Shaping a nanobody against a bacterial acetyltransferase

The surface this nanobody covers on its target, a bacterial acetyltransferase, runs from exposed strands bearing hydrophobic side chains, across a short loop, to the polar start of a helix. All structures and outcomes here come from computation, and none has been confirmed by experiment.

Target sequence: MNEIKKDKDKFYIGENSANPIAEITFISTDDNKLIVNHTYVSDSLRGQGIAMKLVEKVIEYARAENKKIVPACSYVDKVMTNKDEYKDILE

Starting nanobody: QVQLVESGGALVQPGGSLRLSCAASGFAVSEAYLRWYRQAPGKEREWVAGMFADDGSTSYEDSVKGRFTISRDDARNTVYLQMNSLKPEDTAVYYCNVVLNQIYWGQGTQVTVSS

Modelled complex:
């Protein structure tokens, strides 16, 4: 059950949005930014690259919506910051 | 409402030290992604240092690594930037910046490194 689903303010894995076993959360701002503020992957899903897949979903979403990402959690910052491939969508 | 007030900017000699403060109100500094930026004359504002809310980890722009330290005092609701081994190229207006439900900026404090 590793299907990534979307809710208003997150991408997640789990039966429902309120109790995910993995998630990446964000806040949309009035000035067309996504503040990506939380990444969680349960121990049961470790070693499957789930956190990176969640980041990829947010990147895909940001590009589709023409939004810039503010990497406001340590994992997303580590993945995206100072990488040429993400320069176009980083705030 | 969120307010950020920087202080501590001064004229210092090369090799000197300075501590900047950013007094915050309207939110707890422990809840926010905390950042310092600077803007030298005629240049774009650039990121200097950050502290993440989720794990308290810090990051620094390469030119300031080992010389600058971001910290916070939760009891005083204040963010700091300790700047050591200051160089003339560190001369800039320094801005406190906070990412919470949106991005908030302070008004800035002037740091001048000159003999």
């Amino acid at each position: 059950m590793n299907e990534i689903k979307k809710d208003k303010d997150k991408f997640y894995i789990g039966e429902n949005s309120a109790n995910p076993i993995a998630e990446i959360t964000f806040i949309s701002t009035d000035d067309n930014k996504l503040i990506v503020n939380h990444t969680y992957v349960s121990d049961s899903l470790r070693g499957q690259g789930i956190a990176m897949k969640l980041v990829e979903k947010v990147i895909e979403y940001a590009r589709a919506e023409n939004k810039k990402i503010v990497p406001a959690c340590s994992y997303v910052d580590k993945v995206m910051t100072n990488k040429d491939e993400y320069k176009d969508i980083l705030e | 409402q969120v307010q950020l007030v920087e202080s501590g900017g001064a004229l210092v000699q090369p090799g000197g030290s300075l501590r900047l403060s950013c007094a915050a109100s309207g939110f707890a500094v422990s809840e926010a992604y905390l950042r310092w930026y600077r803007q030298a004359p005629g240049k774009e504002r650039e990121w200097v240092a950050g502290m993440f809310a989720d794990d308290g980890s810090t990051s620094y722009e390469d030119s300031v690594k080992g010389r600058f330290t971001i910290s916070r005092d939760d009891a005083r609701n204040t963010v700091y930037l300790q700047m050591n081994s200051l160089k003339p190229e560190d001369t800039a207006v320094y801005y406190c910046n906070v990412v919470l439900n949106q991005i908030y900026w302070g008004q800035g404090t002037q740091v001048t490194v000159s003999s």

Numbering is sequential along each chain, with no antibody scheme applied. At the start, the binder's CDR3 lies against target K33, I35 and V70 on the strands. CDR1 meets target A72 in the loop, and CDR2 covers A72, C73 and the helix residues S74 and D77. Each candidate is made from the best design so far and compared with it.

Q: Binder F52 in CDR2 packs against target A72, C73, S74 and D77. What does F52->Y do?

A: Predicted affinity falls. Tyrosine gains a hydrogen bond to target D77 but loses the packing on A72. Accommodating the hydroxyl may shift the ring, at a cost the new bond does not repay.

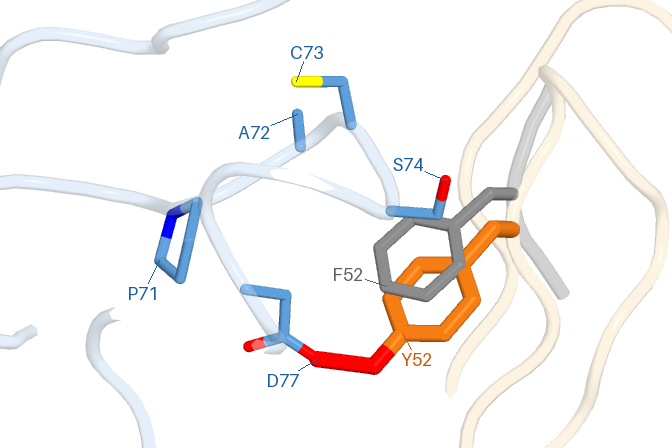
F52->Y beside target A72, C73, S74 and D77, with the old side chain gray, the new one orange and target residues blue. Dashes in these pictures mark polar contacts in a single prediction; the text counts only contacts that most of the models share.

Q: Binder L100 in CDR3 only grazes target I27 and I35. What follows from L100->S?

A: Predicted binding is essentially unchanged, so leucine stays. Serine grazes the same residues, suggesting that hydrophobic bulk adds little here.

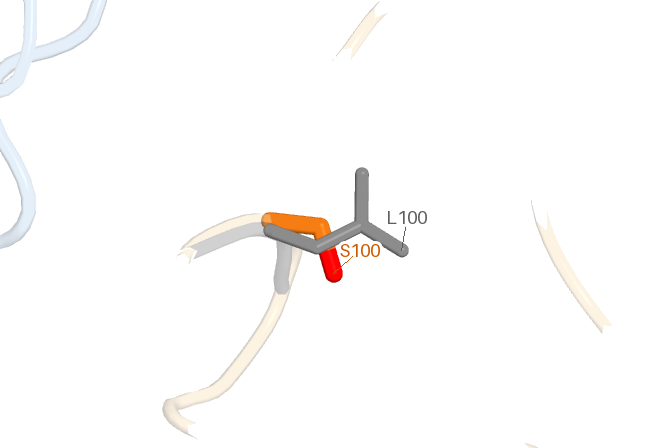
L100->S, with no target residue near enough to draw.

Q: Binder Y33 in CDR1 rests on target A72. How does Y33->E fare?

A: It is a much poorer predicted binder, with no reliable placement on the target. A carboxylate probably suits neither alanine's methyl group nor the negative charge of nearby target D77.

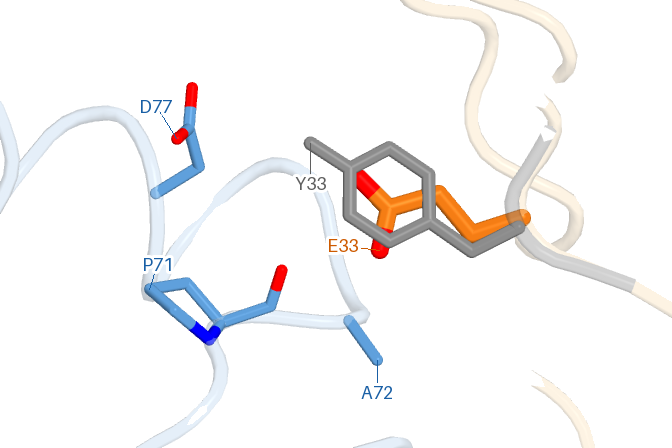
Y33->E near target P71, A72 and D77.

Q: Binder Y33 packs on target A72, while Q102 in CDR3 brushes target I35. What about Y33->W with Q102->V?

A: Predicted affinity falls sharply, and the binding arrangement becomes uncertain. Tryptophan may be too large for the space beside A72, but the valine could also be responsible.

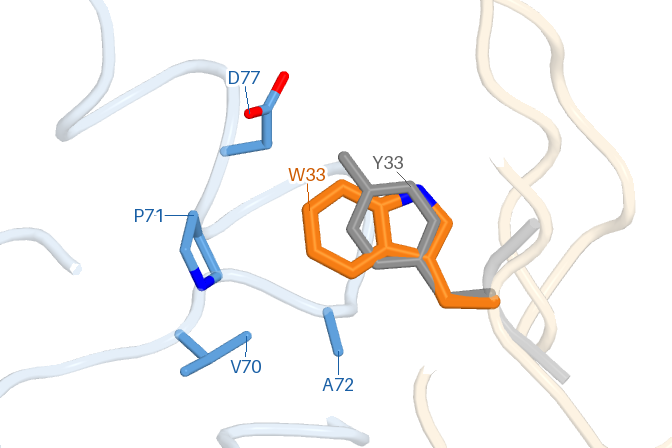
Y33->W near target V70, P71, A72 and D77.

Q: Binder D54 in CDR2 packs on target C73 and hydrogen-bonds to the backbone and side chain of S74. What happens with D54->Y?

A: Predicted binding is weaker. Tyrosine keeps no lasting contact with the target. Aspartate is well suited to accepting hydrogen bonds at the start of a helix, a role the bulky ring probably cannot fill.

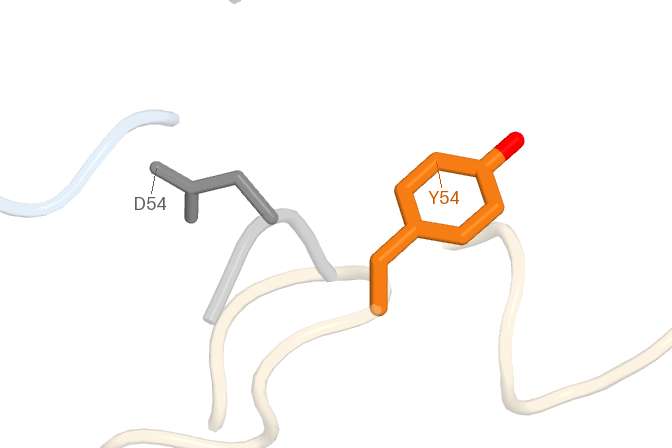
D54->Y, with the old binder laid onto the new pose and no target residue near enough to draw.

Q: In CDR3, binder V99 packs on target I35 and V70, and N101 skims target I27, T29 and I35. What is the effect of V99->G with N101->G?

A: The predicted effect is strongly negative, and no dependable pose emerges. Together, the glycines remove hydrophobic packing and may loosen the loop, though their separate effects are unknown.

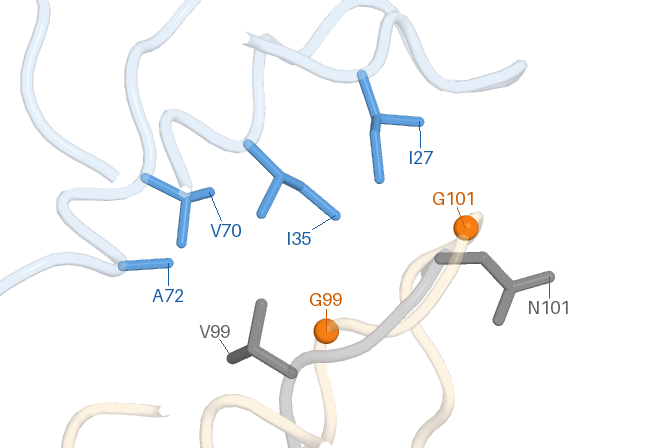
V99->G and N101->G near target I27, I35, V70 and A72.

Q: Binder R35 in CDR1 makes only marginal contact with target V70. How does R35->S turn out?

A: Predicted binding is far weaker, with no trustworthy pose. The faint original contact does not explain this. Arginine's reach or positive charge may matter on this acidic target.

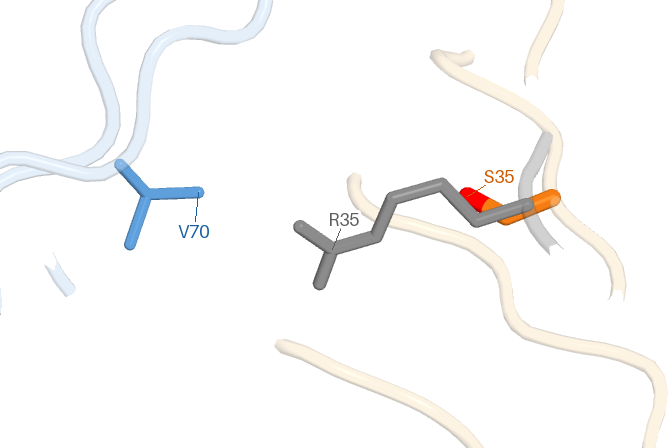
R35->S near target V70.

Q: Binder F52 spans target A72, C73, S74 and D77. What does F52->P bring?

A: This candidate is a poorer predicted binder. Proline still touches S74 and D77 but loses A72 and C73. Elsewhere, binder Y33 hydrogen-bonds to target D77, and binder R35 and Y37 to the backbone of target E91. These gains apparently cannot replace the ring's coverage of the loop.

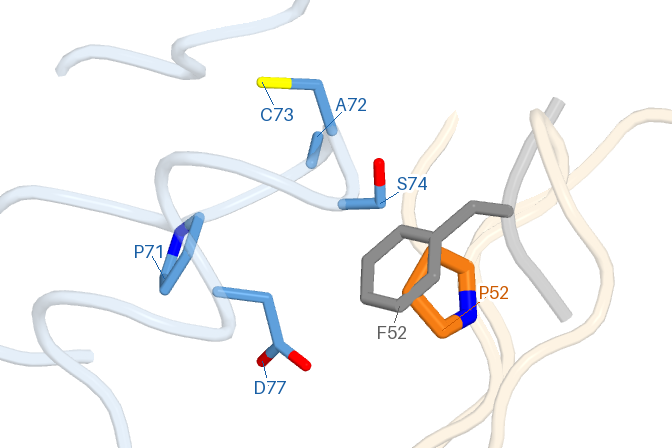
F52->P beside target A72, C73, S74 and D77.

Q: Binder Y33 lies on target A72, and D55 in CDR2 hydrogen-bonds to target S74. What comes of Y33->H with D55->G?

A: Predicted affinity holds about level, and neither replacement is kept. Histidine still packs on A72, glycine makes no stable contact, and binder D54 leaves target C73. Binder R35 and Y37 gain hydrogen bonds to target E91's backbone, and binder Y60's backbone gains one to target N82. Gains and losses may cancel.

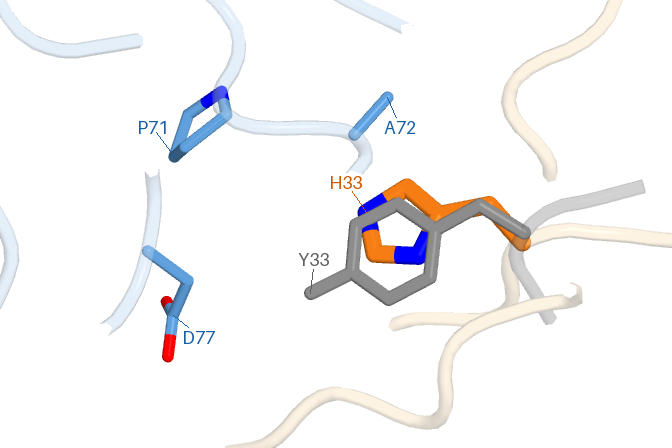
Y33->H near target P71, A72 and D77.

Q: Binder V99 sits against target I35 and V70, while L100 grazes target I27 and I35. What happens with V99->W and L100->F?

A: Predicted affinity drops steeply, and the nanobody cannot be placed with confidence. The aromatic rings may crowd the strands, although either replacement could be the cause.

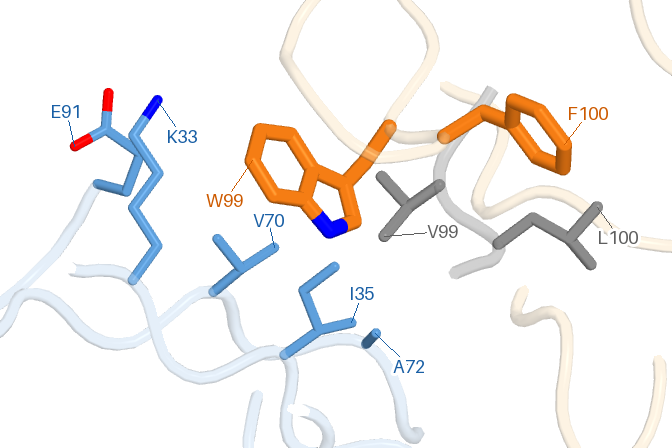
V99->W and L100->F near target K33, I35, V70, A72 and E91.

Q: Binder S57 in CDR2 lightly touches target S74. What does S57->N do?

A: The predicted effect is neutral, and serine stays. Asparagine makes the same light contact, as might be expected for a polar exchange at the interface's edge.

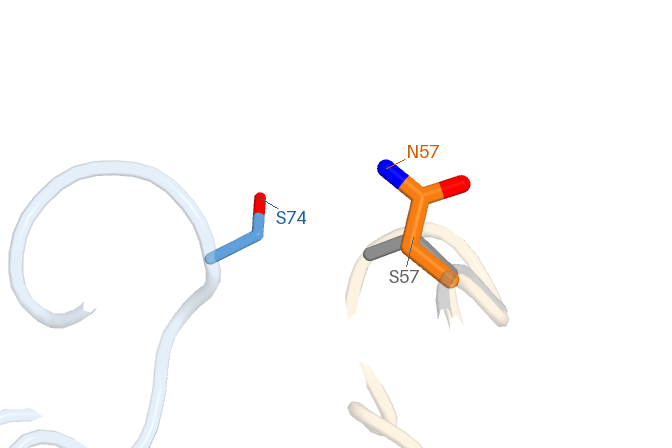
S57->N near target S74.

Q: Binder Y33 packs on target A72, and D55 hydrogen-bonds to target S74. How do Y33->R and D55->E fare together?

A: They give a far poorer predicted binder whose pose is unresolved. Arginine may fit badly against alanine, or the longer glutamate may overshoot S74; the pair cannot distinguish these possibilities.

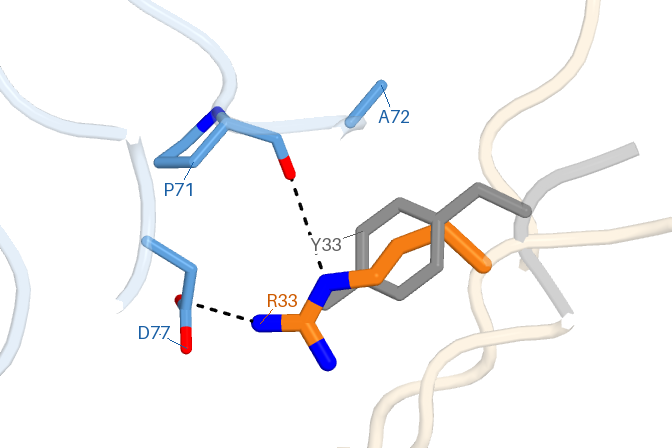
Y33->R near target P71, A72 and D77.

Q: Binder V99 contacts target I35 and V70, and N101 brushes target I27, T29 and I35. What follows from V99->F with N101->V?

A: Predicted binding is much weaker, with no convincing pose. Both larger and smaller residues at 99 now accompany steep losses, hinting that valine's size fits, but each comes with another replacement.

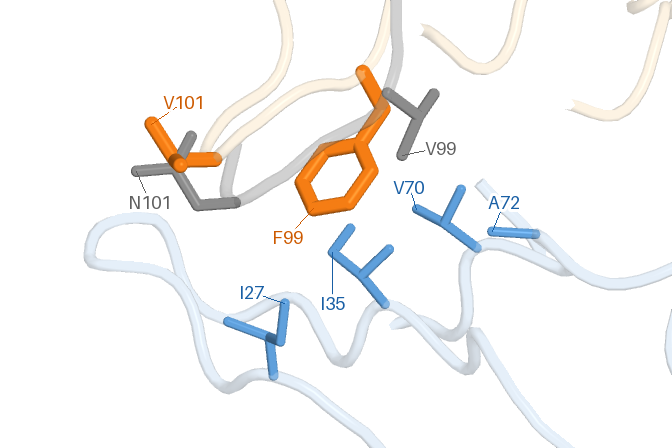
V99->F and N101->V near target I27, I35, V70 and A72.

Q: Binder D55 hydrogen-bonds to target S74, and Q102 skims target I35. What about D55->A with Q102->F?

A: The predicted effect is heavily negative, leaving the pose in doubt. Alanine cannot make the side-chain hydrogen bond, but the candidate with G55 copes without it, so the ring at 102 may contribute to the loss.

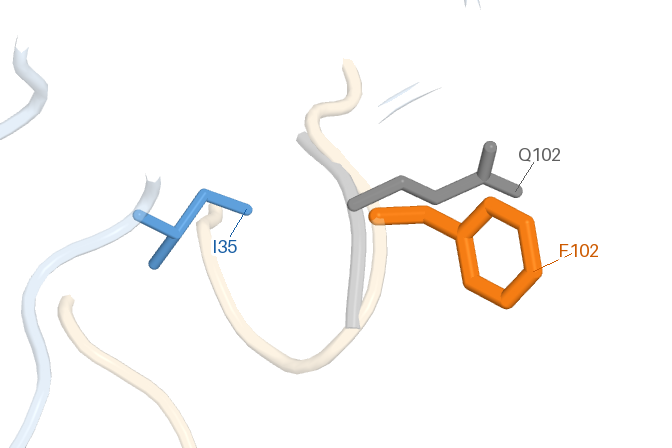
Q102->F near target I35.

Q: In CDR1, binder A28 has no steady contact with the target, and Y33 packs on target A72. What is the effect of A28->T with Y33->L?

A: Predicted affinity rises, and this becomes the best design so far, carrying both replacements forward. T28 makes no lasting contact either, while L33 packs on A72. A compact hydrophobic side chain plausibly suits alanine well, though an indirect contribution from threonine cannot be excluded.

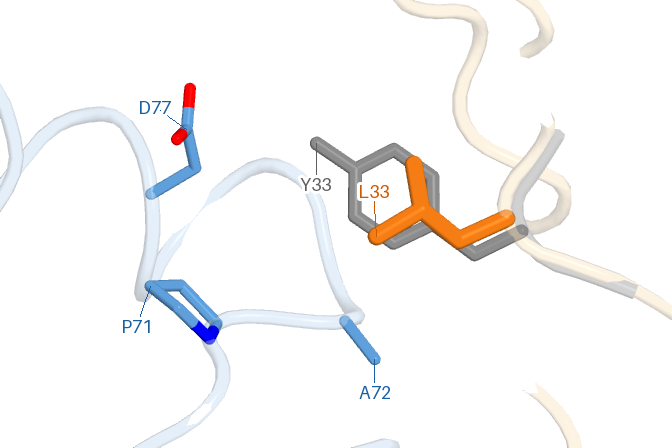
Y33->L near target P71, A72 and D77.

Q: Binder L33 now rests on target A72, and F52 covers target A72, C73, S74 and D77. What happens with L33->K and F52->I?

A: Predicted affinity falls a long way. Isoleucine keeps phenylalanine's partners, while lysine leaves A72, packs on target P71, hydrogen-bonds to its backbone and forms a salt bridge with D77. Binder R35, W47 and Y60 gain contacts with target E91, T81 and N82 respectively, but binder D55 loses its bond to S74. The contacts alone do not explain so large a fall; burying lysine's charge or losing the ring may be costly.

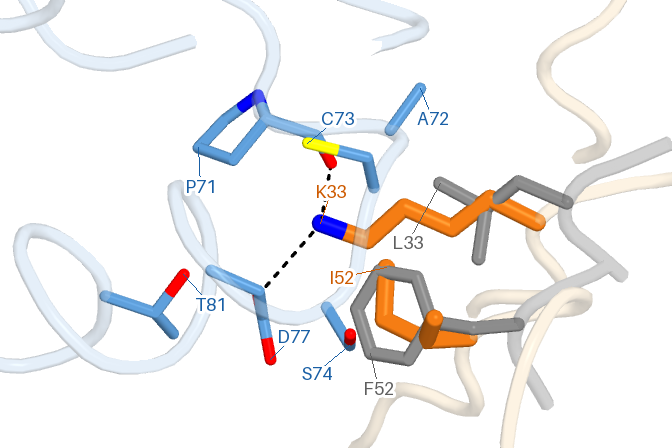
F52->I and L33->K among target P71, A72, C73, S74, D77 and T81.

Q: Binder R35 grazes target V70, and D55 hydrogen-bonds to target S74. How does R35->Y with D55->T turn out?

A: This is a much poorer predicted binder, lacking a reliable pose. Since R35->S alone is similarly damaging, losing arginine is a plausible cause, though threonine may add to it.

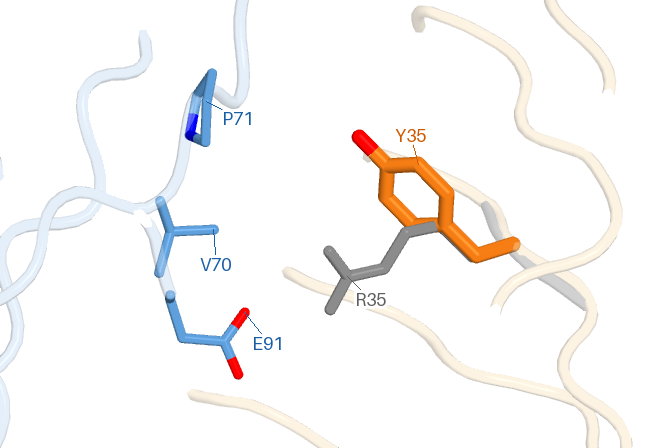
R35->Y near target V70, P71 and E91, with the variant laid onto the earlier design's pose.

Q: Binder N101 lightly touches target I27, T29 and I35. What does N101->E do?

A: Predicted binding is stronger, and the replacement is kept. Glutamate touches the same residues just as lightly, so its own contacts do not explain the gain. Elsewhere, binder R35 hydrogen-bonds to target E91's backbone, W47 packs on target T81, and S59 hydrogen-bonds to target D77. The nanobody may settle differently, although similar contacts also appear in candidates that fare worse.

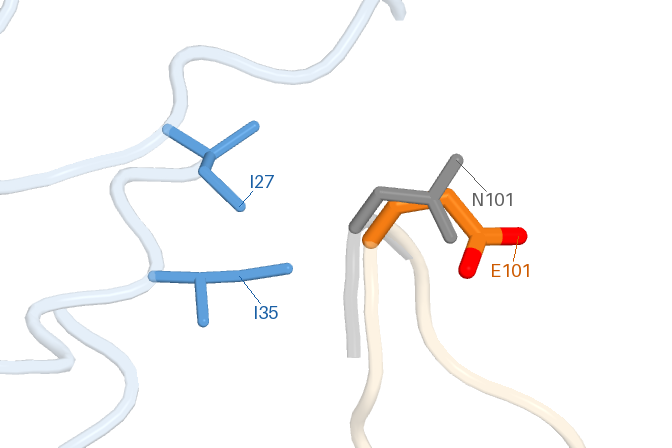
N101->E near target I27 and I35.

The best design overall carries A28->T, Y33->L and N101->E. It is a far better predicted binder than the start, with a moderately confident modelled interface.

Final nanobody: QVQLVESGGALVQPGGSLRLSCAASGFTVSEALLRWYRQAPGKEREWVAGMFADDGSTSYEDSVKGRFTISRDDARNTVYLQMNSLKPEDTAVYYCNVVLEQIYWGQGTQVTVSS

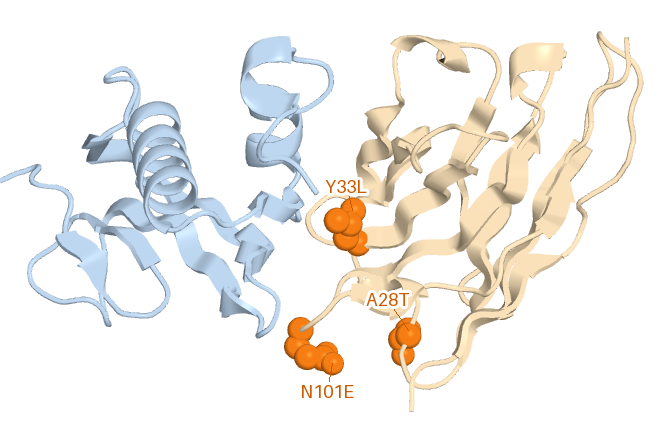
The final complex, with the target pale blue, the binder pale orange and side chains that differ from the start as orange spheres.

Around the target's loop and helix, the predictions favor phenylalanine at binder 52 covering A72, C73, S74 and D77, aspartate at binder 54 hydrogen-bonding to S74, and leucine at binder 33 against A72, as tested alongside T28. Binder D55 also bonds to S74, though its necessity is unproven.

Toward the strands, they favor keeping binder V99 on target I35 and V70, with glutamate at binder 101; binder I103, never varied, packs on target K33. Binder R35 is worth retaining and ends up bonded to target E91's backbone. Binder W47, S59, Y60 and D62 extend the modelled interface to target T81, D77 and N82, but are untested. Binder positions 57 and 100 tolerate the small polar residues tried.

The predictions disfavor tyrosine or proline at binder 52, tyrosine at 54, glutamate at 33 and serine at 35. On evidence from paired replacements only, they also discourage tryptophan or long basic side chains at 33, and glycine or aromatic rings at 99. On this surface, a new hydrogen bond or salt bridge does not by itself bring stronger predicted binding.